# Mutating a minibinder against a RelE/ParE family toxin

The target was a type II toxin-antitoxin system RelE/ParE family toxin from Chryseobacterium, possibly just one domain of it: MQERQAVVISEDVLDYLAELSYVLFKNGYFDYFENALNYVDDIYNDIFRYIYIAKRIKVHAKHRDFGDFYFVIKTNRRTAWHIYFIEKDKIYYITKILNNHLETARFLNM

The starting design was a 79-residue minibinder: NFIPLKMMIKKAVKLAKKLKRVPTKEDQKIILLLRQAFAIFEWLEENEENKSVSSEEIKHMEKKLEKIIKFILKELKKQ

Folding the sequences together gives this model.
């Protein structure tokens, strides 16, 4: 009884995650690049883990360009990632990722 | 000089493009790592002659890039 629906992450979200690891290291959030890579890898793995079990939240009409639903991944007490997705033809498409502090701007502009 | 790393990146991209199925979690991880490698490579090119960045910092980033690309190539061989 395995997961039946594939999960496809959009190119924009993959680009965001790749840039995030570099910017977190560059801006001093991690002393070592491996730790920034591990942080992003954990988010990546959690997307595939939690999309099947997390509470899905309907996206507000004014933000429906983000996706149809989202779920939340908490990485620490202060940081939560909103993972937006649509479901089409039994595939989940991850369409947007934002943290709780940057809903309208990239995390990189903090 | 990043010529060997650039050639390794091109090889990894070529191998990744041969995947013709709905991408698995593992396929997408390889793509994520390639994009991370491209971000590091672009930083290295932008800072190639930047005297504000130490040679140790440049070498550290070069080693990180090489490690990522070697991992990607190893994973692609399992395909």
């Amino acid at each position: 009884m395995q997961e039946r629906q594939a999960v496809v992450i959009s190119e924009d979200v993959l680009d965001y995650l790749a840039e995030l690891s570099y910017v977190l290291f560059k801006n001093g959030y991690f002393d070592y690049f491996e730790n920034a890579l591990n942080y992003v890898d954990d988010i990546y793995n959690d997307i595939f883990r939690y999309i099947y079990i997390a509470k899905r939240i309907k996206v507000h009409a004014k933000h429906r360009d983000f996706g149809d639903f989202y779920f939340v991944i908490k990485t620490n007490r202060r940081t939560a990632w909103h993972i937006y997705f649509i479901e089409k033809d039994k595939i989940y498409y991850i369409t947007k990722i934002l943290n709780n502090h940057l809903e309208t701007a990239r995390f990189l502009n903090m | 000089n990043f010529i060997p790393l650039k050639m390794m990146i091109k090889k990894a991209v070529k191998l990744a493009k041969k995947l013709k199925r709905v991408p698995t979690k593992e396929d997408q991880k390889i793509i994520l790592l390639l994009r991370q490698a491209f971000a590091i490579f672009e930083w290295l090119e932008e800072n190639e002659e930047n005297k504000s960045v130490s040679s140790e910092e440049i070498k550290h980033m070069e080693k990180k890039l090489e490690k990522i690309i070697k991992f990607i190539l190893k994973e692609l061989k399992k395909q």

The site ran from the target's strand at Val7 to Ile9 across a helical surface, where Leu14, Tyr22, Phe33, Leu37, Tyr44 and Phe48 lay among acidic residues such as Glu11, Asp15 and Asp41. The binder faced it mainly with its second helix.

Every structure and outcome here was computed by a prediction model, with no experimental check. Each mutant was built on, and compared with, the best design so far, which I'll call the incumbent.

## Q36E/I72V

In the Q36E/I72V variant, the binder's predicted hold on the target was stronger, and it became the incumbent. Gln36 had touched target Ala18 and Leu37 and hydrogen-bonded to Ser21. Glu36 kept only Leu37 and sat near the like-charged Asp41, hardly an obvious gain. Position 72 made no steady contact either way. The benefit may have come from elsewhere: binder Ile40 reached target Leu37, Trp43 reached Phe25, and Glu46 hydrogen-bonded to Tyr22.

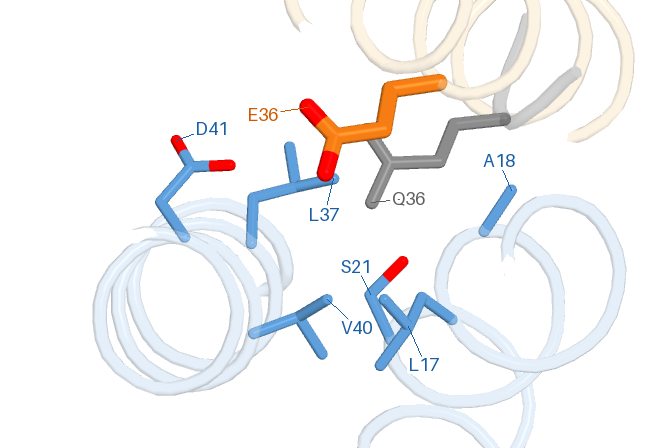
Q36E beside target Ser21, Leu37 and Asp41, with the old side chain gray, the new one orange and target residues blue. In every panel, a dashed line is a polar contact in that particular model; the description keeps to bonds found in a majority of the models.

## V22D/E36D

My guess from the prediction was that V22D/E36D greatly weakened binding. The model could not place this mutant confidently. Binder Val22, in a loop, had rested against target Ile91, and Glu36 against Leu37. Aspartate brings charge with little hydrocarbon, so it may have suited neither spot.

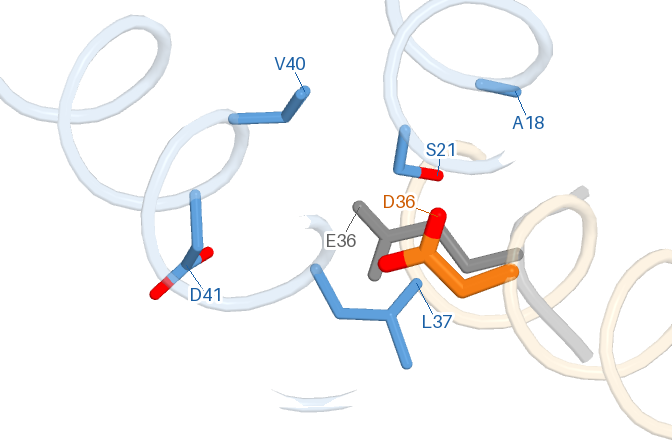
E36D with target Leu37, Val40 and Asp41.

## K29V/L32Y/R35V

In silico, K29V/L32Y/R35V sharply lowered affinity, leaving no reliable complex. Binder Lys29 and Arg35 had formed salt bridges with target Asp41 and Asp15, which valine cannot do. Leu32 had nestled against target Leu17, Ala18 and Tyr44, where a tyrosine might have been too bulky. Any of these could have been responsible.

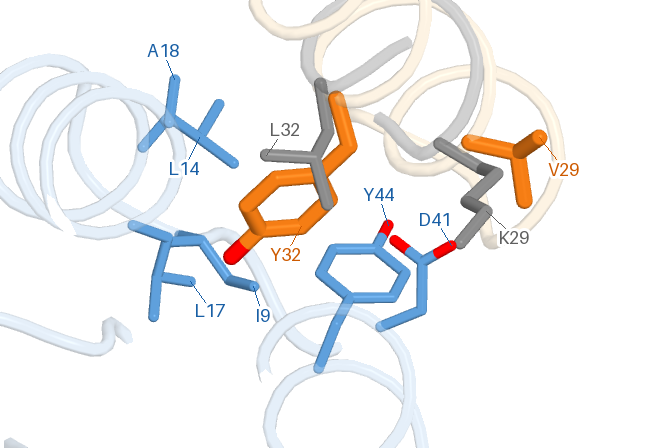
L32Y and K29V among target Leu17, Ala18, Asp41 and Tyr44.

## I40Q/E46I

I40Q/E46I was evaluated for binding, and the computed call was strongly unfavorable. No dependable arrangement emerged. Binder Ile40 had covered target Phe33 and Leu37, while Glu46 had hydrogen-bonded to Tyr22. The mutations put a polar group on an oily patch and an oily group at a polar contact, both plausible costs.

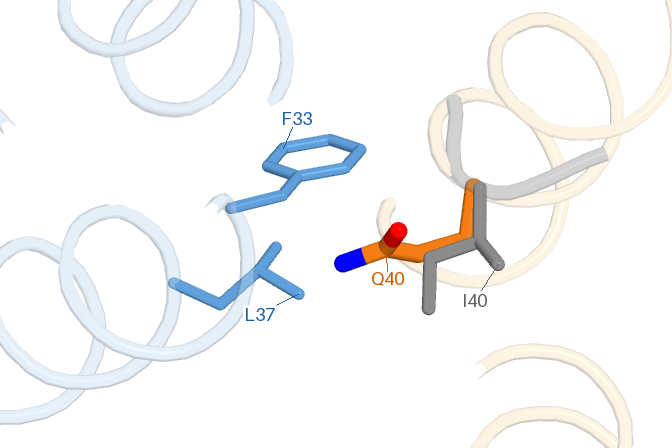
I40Q next to target Phe33 and Leu37.

## K29D/R35K/A39I

For the K29D/R35K/A39I variant, the predicted strength of binding grew substantially, making it the incumbent. Binder Ala39 had only grazed target Phe33, whereas the larger Ile39 packed against Ala18 and Tyr22, apparently filling spare room. Arg35 had paired with target Asp15; Lys35 paired with both Glu11 and Asp15 and lay against Leu14.

Asp29 gave up the salt bridge to target Asp41, but kept the packing and backbone hydrogen bond with Tyr44 and added further hydrogen bonding to it. That bridge therefore seemed dispensable, although no mutation could be credited alone.

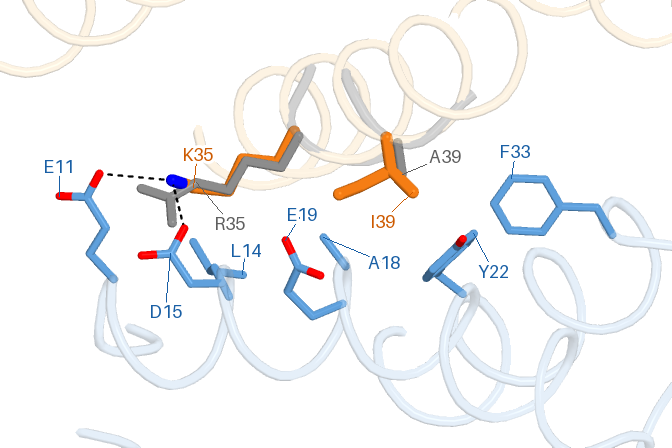
R35K and A39I facing target Glu11, Asp15, Ala18 and Tyr22.

## K35Q/I40D

In the K35Q/I40D variant, the modelled hold was far weaker, and the binder's position was uncertain. Neutral glutamine could not reproduce the salt bridges from Lys35 to target Glu11 and Asp15. Replacing binder Ile40 with aspartate also put a charge where hydrocarbon had met target Leu37, which was probably costly.

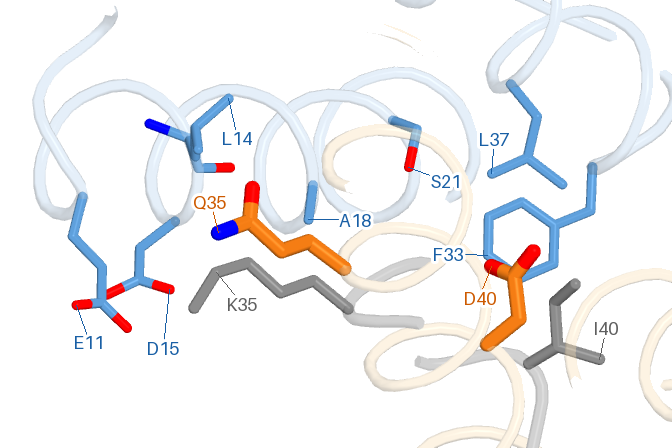
K35Q and I40D with target Glu11, Asp15, Phe33 and Leu37.

## D29E/E57D

My reading of the prediction was that D29E/E57D left binding about unchanged, so the incumbent stayed. Binder Glu29 kept the packing and backbone hydrogen bond with target Tyr44, but lost the additional hydrogen bonding and approached the like-charged Asp41. On the third helix, Glu57 had merely brushed target Phe25 and Phe33, and Asp57 made no lasting contact. Small gains and losses elsewhere may have balanced out.

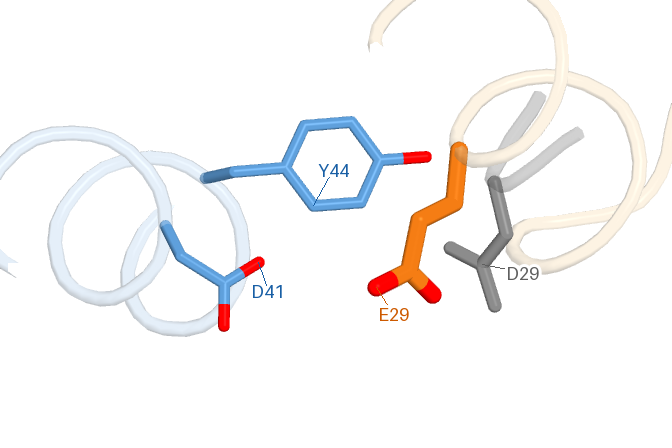
D29E near target Asp41 and Tyr44.

## P23M/K25M

In silico, P23M/K25M reduced affinity severely, with no trustworthy placement. Binder Pro23 had leaned on target Val8, while Lys25 had lain against Phe48 and hydrogen-bonded to Asn45. Methionine could mimic lysine's hydrocarbon stem but not its charged, hydrogen-bonding tip. Losing proline might also have loosened the loop.

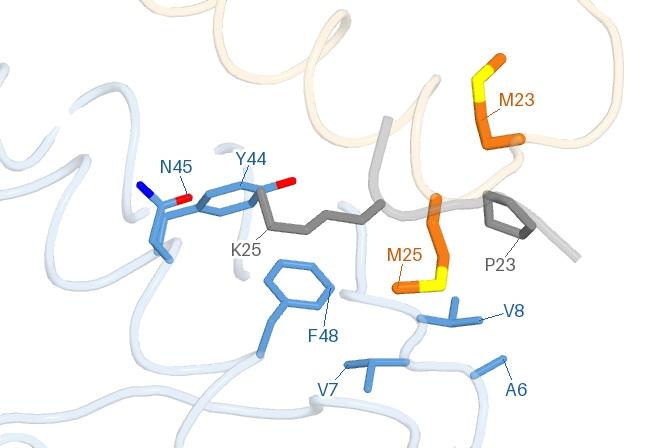
K25M and P23M alongside target Val8, Asn45 and Phe48.

## P23D/E42K

When P23D/E42K was evaluated, the predicted effect on binding was favorable, and it took over as incumbent. Binder Asp23 only skimmed target Ala6 to Val8, and Val22 lost touch with Ile91, so neither the proline nor that loop packing looked essential. Binder Glu42 had made no steady contact, and Lys42 just reached target Glu19. Reversing the charge near an acid may have helped, but such faint contacts explained little.

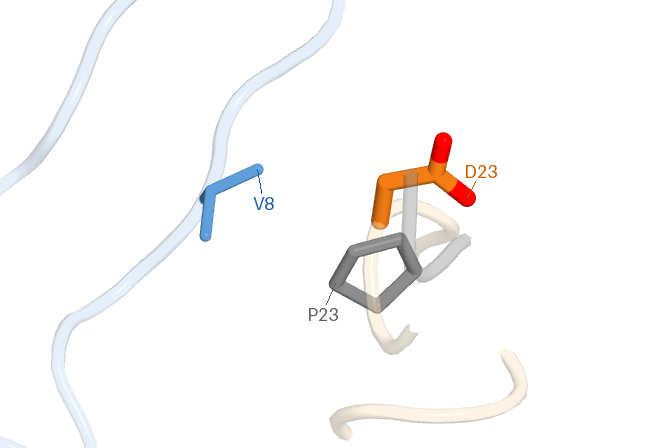
P23D beside target Val8.

## D29E/L32I/E57Q

For the D29E/L32I/E57Q variant, computed binding strength shrank drastically, and no convincing complex formed. Glutamate had already been tolerated at binder position 29, beside target Tyr44, and Glu57 had been only at the fringe. I therefore suspected Leu32, which had packed against target Leu14 and Tyr44. Isoleucine branches closer to the backbone and may not have fitted, though this mutant did not isolate it.

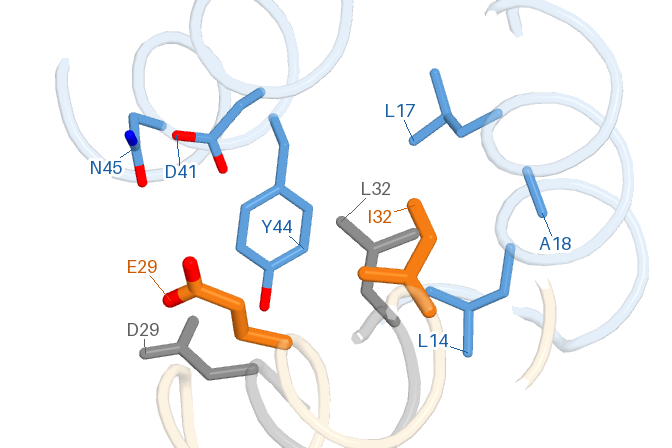
L32I and D29E with target Leu14, Asp41 and Tyr44.

## K25L/E57V

In the K25L/E57V variant, the expected hold was much weaker, and the model settled on no clear orientation. Leucine at binder position 25 might have covered target Phe48, but could not keep lysine's hydrogen bond to Asn45. Valine at 57 removed a charge that had lightly touched target Phe25, Tyr32 and Phe33, so the cause remained ambiguous.

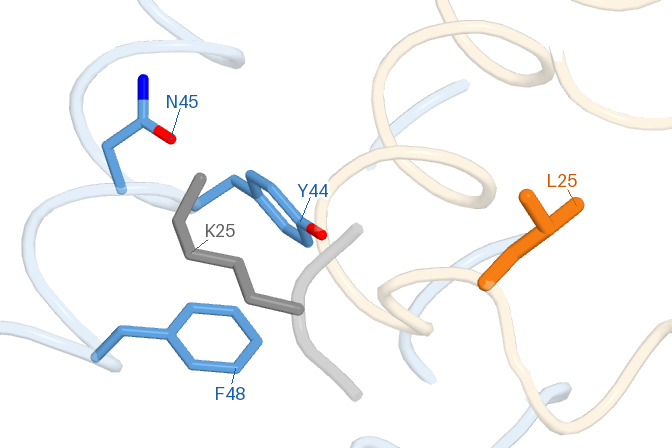
K25L near target Tyr44, Asn45 and Phe48.

## K25H/Q28S/E57N

Going by the model, my guess was that K25H/Q28S/E57N weakened binding. Binder His25 still met target Phe48 but lost the hydrogen bond to Asn45. Gln28 had hydrogen-bonded to the backbone of target Val7 and Ile9; Ser28, presumably too short to reach the strand, only packed against Tyr44. Asn57 stayed marginal, near target Tyr32. The missing hydrogen bonds offered the likeliest explanation.

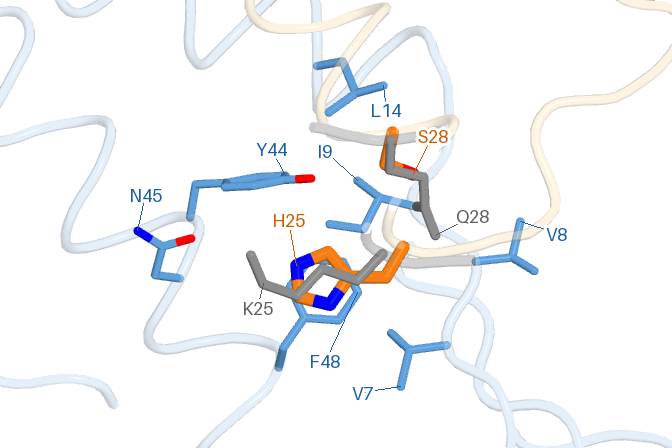
Q28S and K25H with target Val7, Ile9, Asn45 and Phe48.

## V13A/K25R

In silico, V13A/K25R raised affinity, and it became the incumbent. Binder Arg25 did what lysine had done, hydrogen-bonding to target Asn45 and lying against Phe48. Position 13, in the first helix, had no steady contact before or after. Arginine's flat guanidinium can suit both an amide and an aromatic ring, but the unchanged contacts did not explain the gain.

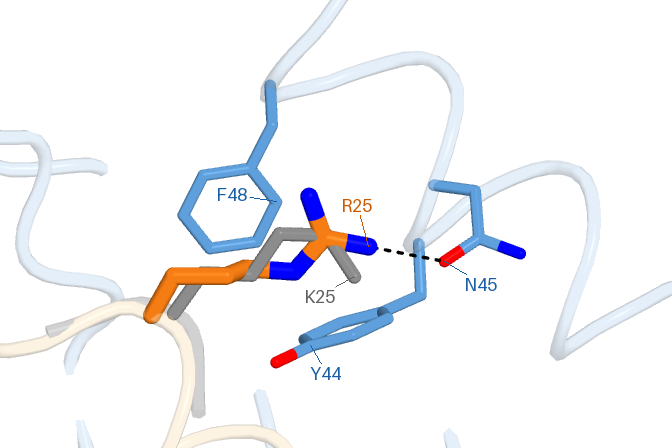
K25R beside target Tyr44, Asn45 and Phe48.

## L32N/K42D

On evaluation, the predicted call for L32N/K42D was heavily unfavorable, with the complex left unresolved. Asparagine put a polar amide where binder Leu32 had met target Leu14 and Tyr44. In the incumbent, Lys42 had by now formed a salt bridge with target Glu19 and packed against Tyr22, so aspartate probably traded attraction for repulsion.

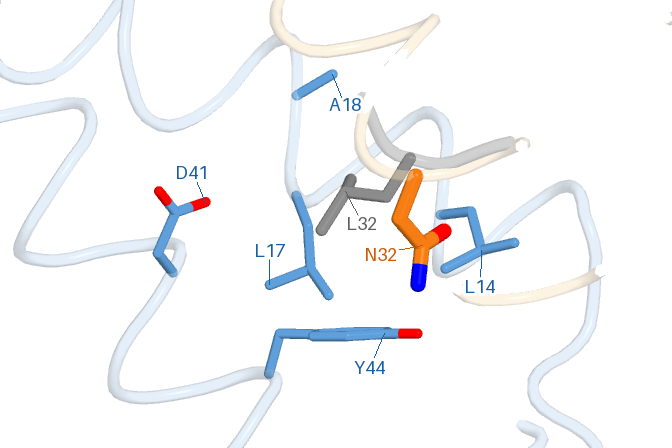
L32N among target Leu14, Leu17 and Tyr44.

## E46I/E57M

For the E46I/E57M variant, modelled binding strength fell steeply, and the binder could not be positioned reliably. Isoleucine again removed the group through which binder Glu46 had hydrogen-bonded to target Tyr22. Methionine replaced Glu57, which had rested on target Tyr32. Both mutants carrying E46I fared badly, suggesting that the hydrogen bond mattered, though each had another mutation.

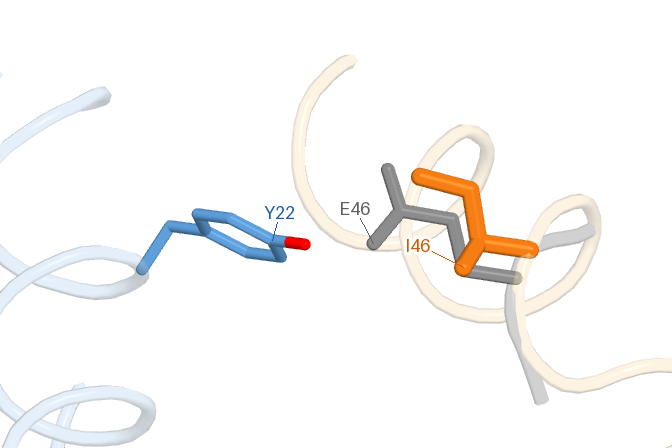
E46I next to target Tyr22.

## V22S/R25M/L32M

In the V22S/R25M/L32M variant, the predicted hold was far weaker, without a credible binding geometry. Binder Val22 had scarcely reached target Val8, so the other mutations were likelier culprits. Met25 lacked arginine's means of hydrogen-bonding to target Asn45. Met32 was still hydrophobic, but its flexible, unbranched chain may have fitted target Leu14 and Tyr44 less well than leucine.

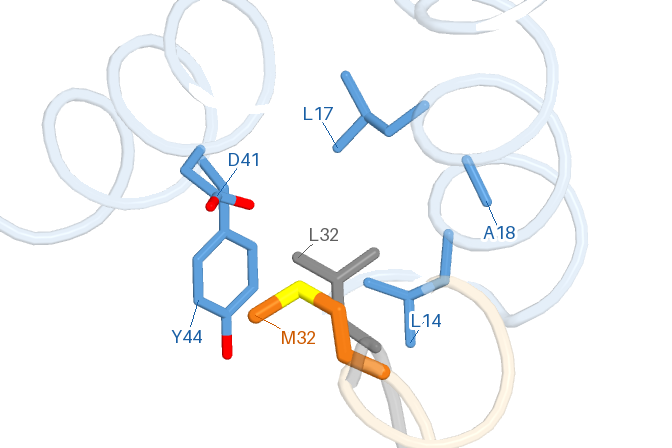
L32M with target Leu14, Ala18 and Tyr44.

## The resulting design

The best design was the incumbent left by V13A/K25R. It carried V13A/P23D/K25R/K29D/R35K/Q36E/A39I/E42K/I72V, had a confidently modelled interface, and was predicted to bind far better than the start.

Its sequence was: NFIPLKMMIKKAAKLAKKLKRVDTREDQDIILLLKEAFIIFKWLEENEENKSVSSEEIKHMEKKLEKIIKFVLKELKKQ

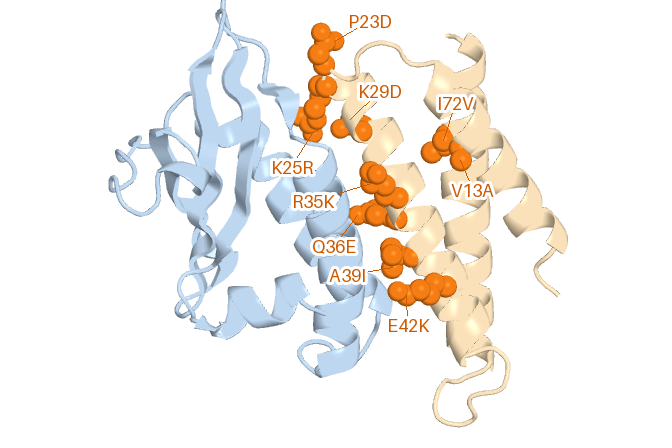
The whole final complex, with the target pale blue, the binder pale orange and side chains that differ from the start as orange spheres.

## What this target wants from a binder

The predictions favored a hydrophobic stripe along the binder's second helix. Ile31 and Leu32 covered target Leu14, with Leu32 also on Tyr44, while Ile39, Ile40 and Trp43 covered the patch formed by target Ala18, Tyr22, Phe25, Phe33 and Leu37. From the third helix, binder Met61 added packing on target Phe33, and His60 and Lys64 engaged Glu34.

Around that stripe, the predictions favored matched polar partners. Binder position 25 did best with arginine or lysine, long enough to lie on target Phe48 and hydrogen-bond to Asn45. Binder Gln28 reached the target's strand backbone, and Glu46 the target's Tyr22. Lysines at 35 and 42 met target Glu11, Asp15 and Glu19. Yet positive charge was not needed everywhere: the best design had Asp29 against target Tyr44 and Glu36 near Asp41.

The predictions argued against replacing Leu32, even with similar side chains, against polar residues at 40, and against losing the positive charge at 25, 35 or 42 or the hydrogen-bonding groups at 28 and 46. Every mutant combined several mutations, so these preferences remained inferences from recurring patterns and modelled contacts.